The target was vacuolar protein sorting-associated protein Vps23 from Saccharomyces cerevisiae.

Target sequence: MAHHHHHHMSANGKISVPEAVVNWLFKVIQPIYNDGRTTFHDSLALLDNFHSLRPRTRVFTHSDGTPQLLLSIYGTISTGEDGSSPHSIPVIMWVPSMYPVKPPFISINLENFDMNTISSSLPIQEYIDSNGWIALPILHCWDPAAMNLIMVVQELMSLLHEPPQDQAP

Starting minibinder sequence: MINLTKEEVNELREKMIRAYARMQGEYAEEIIAALERINPDNEEAKKLLVQIAISAYAQIEQGFAGLDADDLKIIQ

Predicted complex (target, then binder):
């Protein structure tokens, strides 16, 4: 189980994202997103729960060459649950302009990262394509009414744990 | 709905290129490259231009002058 207790709680304990970032996030979302309210709330909730993640706007280039400015949430997702061999991967999550109607896309951030450091026994290996995109099951069966960005990261984290292999009686 | 003339599009594009040139870095270079490709006769390109302008304004308003793609890590 991942722990997220490495920061000191402020008087407001529930909101760890600096006000300047919150204000910036609100402003950049408005002109990009069809559902700015949902995108803002879900993005802020994600950042507040996963302090290793940071937001930015970046130009996403679609396969047909069309550029689009999108919110990108990036950083390192890691586990340190049992201390035996904590696993971490750098990721880039892209929030599409039709979020939550369309799910996010997420990839390994291959900049300065060697894919061979990911243990071959981790379940996540099954879902990473040759370009580093992570085809998480939640993204394949996306339900806009019930799913959000936190759930995507939570599923990703579950795939970074060694599965229980010992079924001895 | 974008109701900018070709001249207004070009003026805004040039203003945005100068703003992002002050930021420097990979993010700024990426934005500048996108801005240089803006065709004033293309509505989707005009949308991109306006979105970039609003993003730059938000950075300046919040005191992130010179911010590139990695500067958000510093904000905590």

All structures and outcomes here were computed, with effects judged at the predicted interface, and none was measured.

The Ile31Met + Asp70Phe + Leu72Phe mutant had a looser predicted grip on the target than its parent, the starting design. The substitutions put a flexible side chain in the binder's second helix and aromatic rings in its C-terminal loop. Neither design could be placed on the target with confidence, so contacts offered no explanation, and the parent was kept.

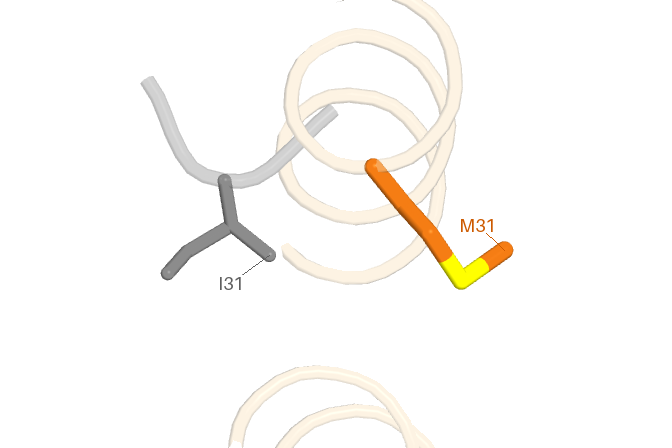
Ile31Met, with the old binder laid onto the new pose, in a scheme of gray for old side chains, orange for new and blue for target residues, though none of the last is near enough to draw. These views use one predicted model apiece and draw its polar contacts as dashes; the text goes by what most predictions agree on, which may be fewer bonds.

The Ile54Val mutant was expected to bind more weakly than the parent. It removed one carbon from a branched side chain in the binder's third helix. Its position on the target remained uncertain, and it was dropped.

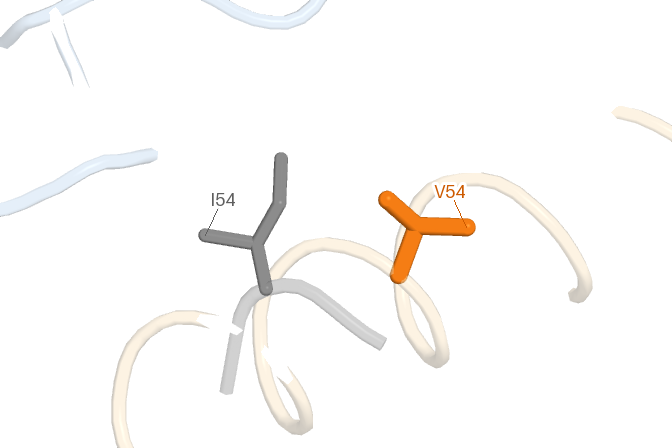
Ile54Val, with the old binder laid onto the new pose and no target residue within range.

With Ala34His + Ile54Met + Ala58Val, the binder's modelled hold loosened. Small alanines in the second and third helices grew larger, and position 54 lost its branching. Without a reliable pose, no single substitution could be blamed, and none was kept.

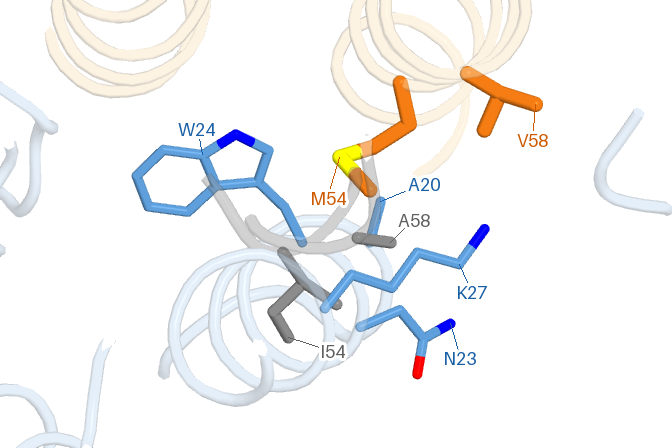
Ile54Met and Ala58Val, with the old binder laid onto the new pose, beside target Ala20, Asn23, Trp24 and Lys27.

The predicted effect of Glu30Ile + Leu72Phe on binding was negative. An acid in the second helix became hydrophobic, and the terminal loop gained a ring. The added nonpolar surface produced no credible docking, and the parent stayed.

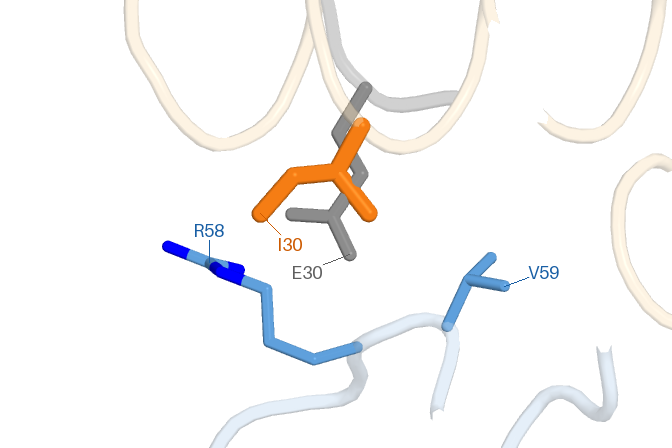
Glu30Ile beside target Arg58 and Val59.

In the presence of Ile75Met + Gln76Ser, computed binding appeared diminished. These substitutions made the binder's penultimate side chain more flexible and its last one shorter. The complex was still too uncertain to interpret, and both were discarded.

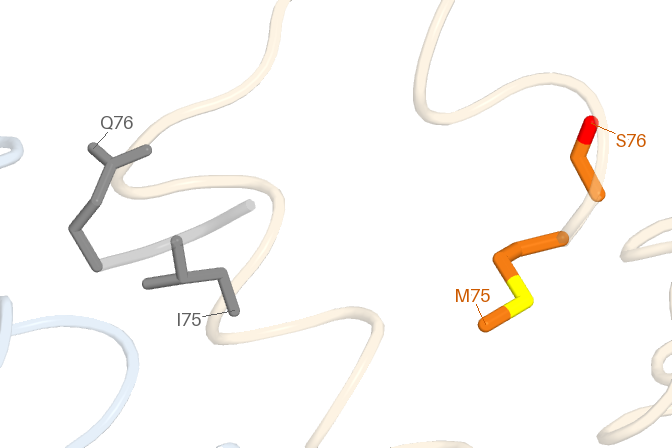
Ile75Met and Gln76Ser, with the old binder laid onto the new pose and no target residue nearby.

Under Tyr27Leu + Ser55Thr + Gln62Glu, predicted affinity moved downward. The second helix lost an aromatic ring and its hydroxyl, while the third gained a methyl group and a negative charge. No dependable contacts were available to explain the decline, and the mutant was set aside.

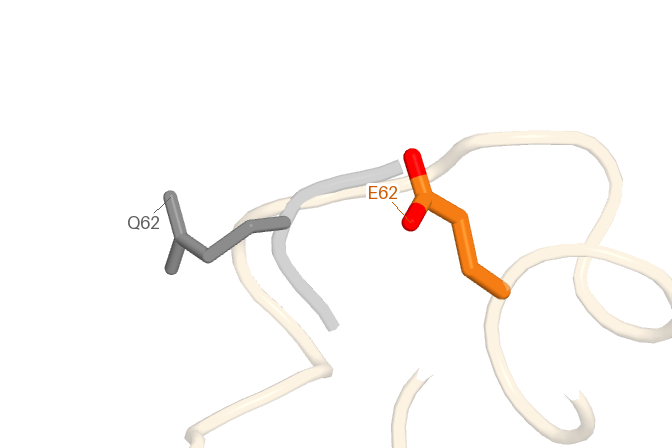
Gln62Glu, with the old binder laid onto the new pose and no target residue close enough to show.

The modelled grip of the Glu26Leu + Ala34Val + Lys73Asn mutant was looser than the parent's. It made the second helix more hydrophobic and removed a positive charge from the terminal loop. Its placement was again unresolved, and it was not carried forward.

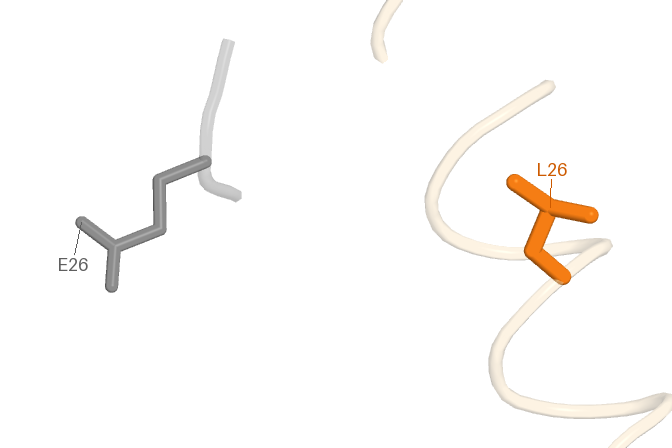
Glu26Leu, with the old binder laid onto the new pose and no neighbouring target residue.

Weaker binding than the parent's was predicted for Leu48Trp + Glu61Ser + Lys73Phe. The third helix took on a bulky indole and lost an acid, and a loop lysine became aromatic. The larger rings brought no trustworthy pose, so the parent was retained.

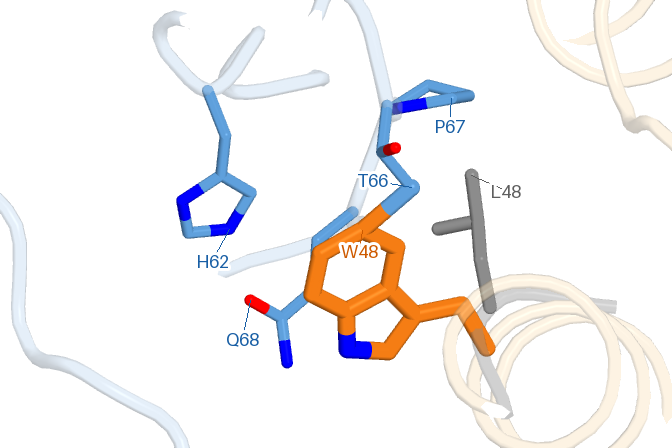
Leu48Trp, with the old binder laid onto the new pose, near target His62, Thr66, Pro67 and Gln68.

With Glu30Lys + Gln51Glu, the computed hold on the target slackened. One charge was reversed in the second helix and another introduced in the third. The docking was too doubtful to link either to a target partner, and both were dropped.

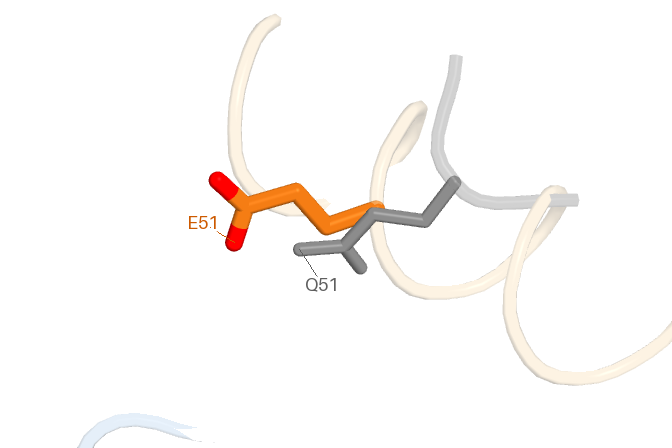
Gln51Glu, with the old binder laid onto the new pose and no target residue in reach.

Ser55Pro + Leu72Ile had a negative effect on predicted binding. Proline lacks a backbone amide hydrogen and may have disturbed the third helix, whereas the loop substitution only moved a branch point. With no settled pose this remained conjecture, and the starting design stayed the parent.

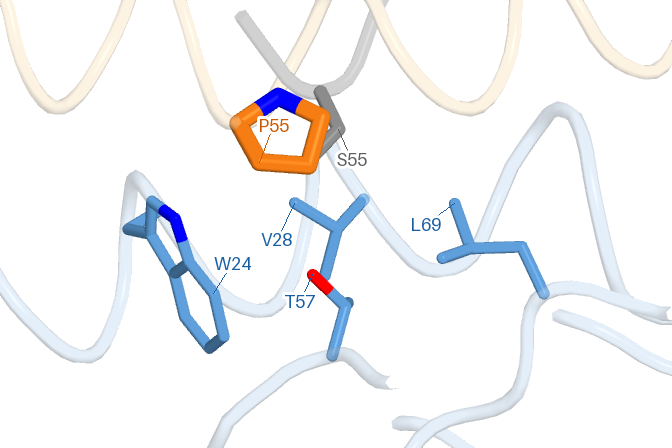
Ser55Pro beside target Trp24, Val28, Thr57 and Leu69.

In the presence of Gln51Ala + Gln62Asn, predicted binding appeared greatly enhanced. Both substitutions shortened side chains in the third helix, and the binder now took up a well-defined position. Binder Ala51 rested against target Leu69, and binder Asn62 against target Ala20. Alanine plausibly suited this nonpolar patch better than a long, polar glutamine, and the shorter side chains may have let the helix approach more closely. Their separate shares were unknown. This mutant became the parent.

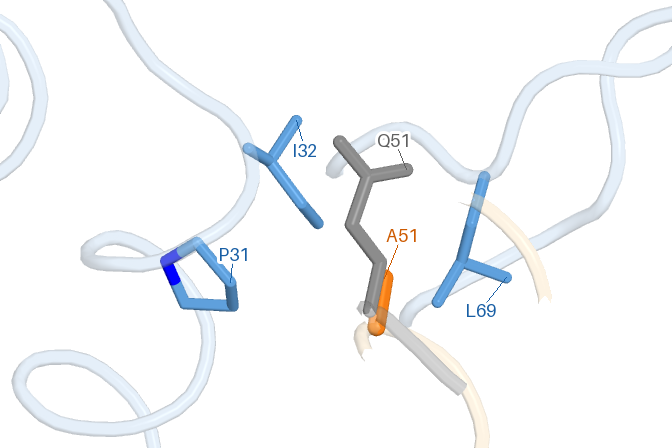
Gln51Ala among target Pro31, Ile32 and Leu69.

Under Arg37Lys + Ala69Glu, computed affinity barely moved. Binder Arg37, in the second helix, had hydrogen-bonded to the backbone of target Gly65 and lain against target Pro67. Lysine kept the charge but made no lasting contact, and binder loop position 69 had none as either alanine or glutamate. The arginine's contacts therefore seemed to contribute little, unless the other substitution offset their loss. The parent was kept.

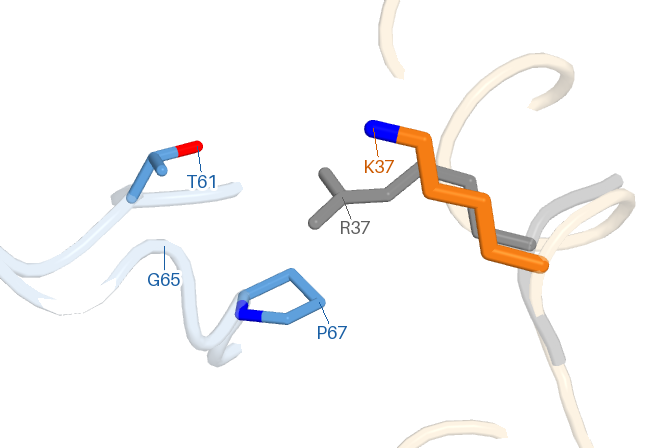
Arg37Lys near target Thr61, Gly65 and Pro67.

The Ser55Glu mutant's predicted grip was tighter than the parent's. In the third helix, binder Ser55 had touched and hydrogen-bonded to target Thr57. Glutamate still lay against Thr57, but hydrogen-bonded to target Trp24 instead and also packed against that residue and target Val28. Its greater reach probably let its methylenes cover nonpolar surface while its carboxylate accepted a bond from the indole NH. The pose shifted as well, bringing binder Ala51 against target Ile32 and parting binder Ile52 from target Leu69, so the gain may not have been purely local. This mutant became the parent.

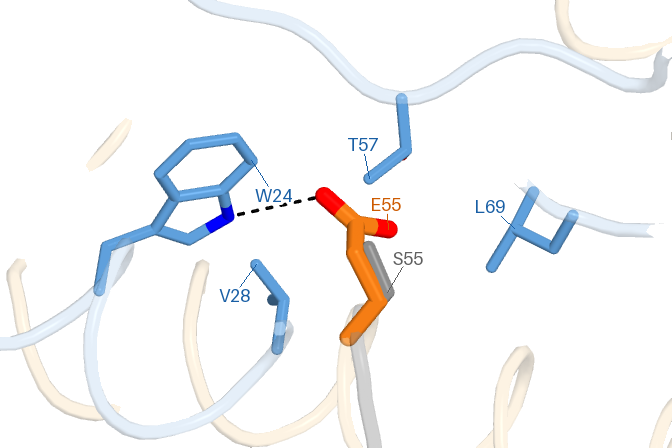
Ser55Glu with target Trp24, Val28, Thr57 and Leu69.

The Glu26Gln + Ala58Leu mutant was expected to bind far more weakly than the parent. Binder Glu26 had sat near the like charge of target Glu111, and binder Ala58 had fitted against target Trp24 and Lys27. After the substitutions, the binder could no longer be placed reliably. Neutralizing Glu26 should have eased a repulsion, so crowding by leucine was the likelier cause, although it was not tested alone. Neither substitution was kept.

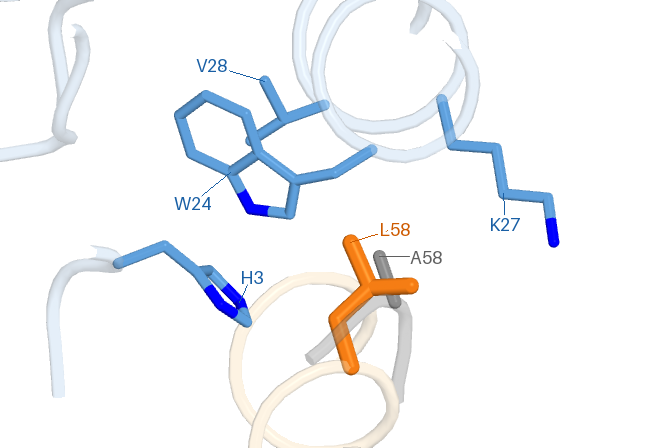
Ala58Leu beside target His3, Trp24, Lys27 and Val28.

With Ile54Val + Gln59Ser + Ile60Val, the modelled hold tightened. All three trimmed the third helix. Binder Val54 packed against target Pro31 as isoleucine had, and binder position 60 had no persistent target contact in either form. Binder Gln59 had only grazed target Trp24, whereas serine hydrogen-bonded to it. Meanwhile, binder Ala51 lost touch with target Pro31. The new hydrogen bond was a plausible source of the gain, but no mutant isolated it. Ile54Val alone had fared worse in the poorly placed starting design, which said little about its role here. All three were carried into the new parent.

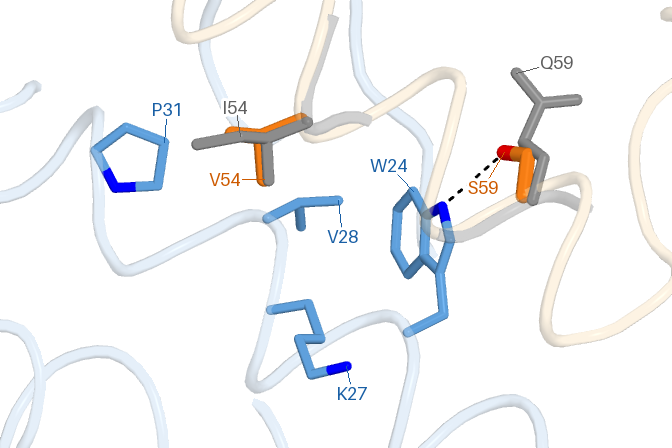
Ile54Val and Gln59Ser with target Trp24, Lys27, Val28 and Pro31.

The computed effect of Glu55Tyr + Asn62Tyr on binding was strongly negative. Binder Tyr55 kept the packing against target Trp24, Val28 and Thr57 but lost glutamate's hydrogen bond to Trp24. Binder Tyr62 extended beyond target Ala20 to touch Asn23 and Trp24, and binder Ala34 gained contact with target Pro67. However, the salt bridge from binder Glu61 to target Lys27 disappeared, as did the packing of binder Phe64 on target Ala20. The rings may have displaced that end of the helix, and the extra packing apparently did not repay the lost interactions. The parent stood.

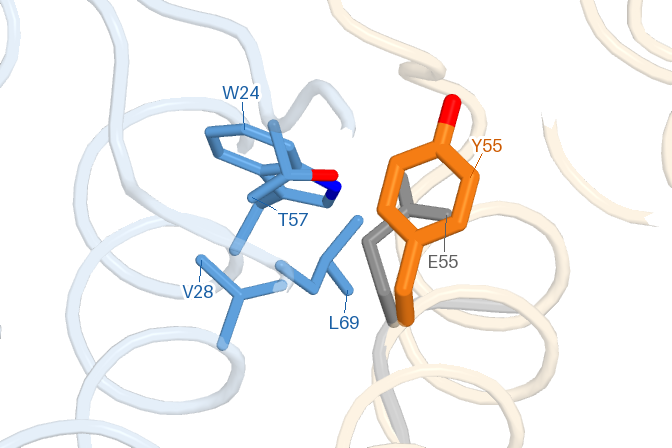
Glu55Tyr against target Trp24, Val28, Thr57 and Leu69.

The best design overall carried Gln51Ala + Ile54Val + Ser55Glu + Gln59Ser + Ile60Val + Gln62Asn, all in the third helix. It had a confidently modelled interface and far better predicted binding than the start.

Final sequence: MINLTKEEVNELREKMIRAYARMQGEYAEEIIAALERINPDNEEAKKLLVAIAVEAYASVENGFAGLDADDLKIIQ

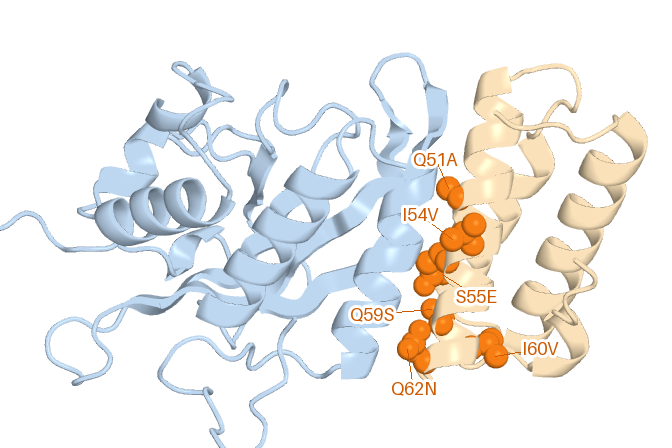
The whole final complex, with the target pale blue, the binder pale orange and side chains that differ from the start as orange spheres.

The predictions favored a binder that laid its third helix along the target's helical face from Ala20 to Ile32, with small side chains where the two came close. Binder Ala51 met target Ile32 and Leu69, Val54 met target Pro31, Ala58 met target Lys27, and the compact Asn62 met target Ala20. Target Trp24 was central and appeared to suit hydrogen-bonding partners, supplied by binder Glu55 and Ser59. Of the retained substitutions, only Ser55Glu showed a benefit on its own. An acid at binder position 61 paired with target Lys27.

Larger hydrophobic residues sat at the ends of this stretch, with binder Leu48 on target Pro67, Gln68 and Leu69, and binder Phe64 on target Ala20, Val21 and Trp24. The second helix covered a target strand. There, binder Tyr27 hydrogen-bonded to target Thr57 and packed on Arg58, binder Glu30 formed a salt bridge with target Arg58 and a hydrogen bond to the Val59 backbone, and binder Ala34 rested on target Val59. These positions were never varied in a well-placed parent, so their support came mainly from the modelled contacts.

On the evidence of combined substitutions, the predictions disfavored added bulk at binder position 58, tyrosines at 55 and 62 together, and, more tentatively, proline within the third helix. They favored a close fit that preserved the hydrogen bonds to target Trp24 and the salt bridge to target Lys27.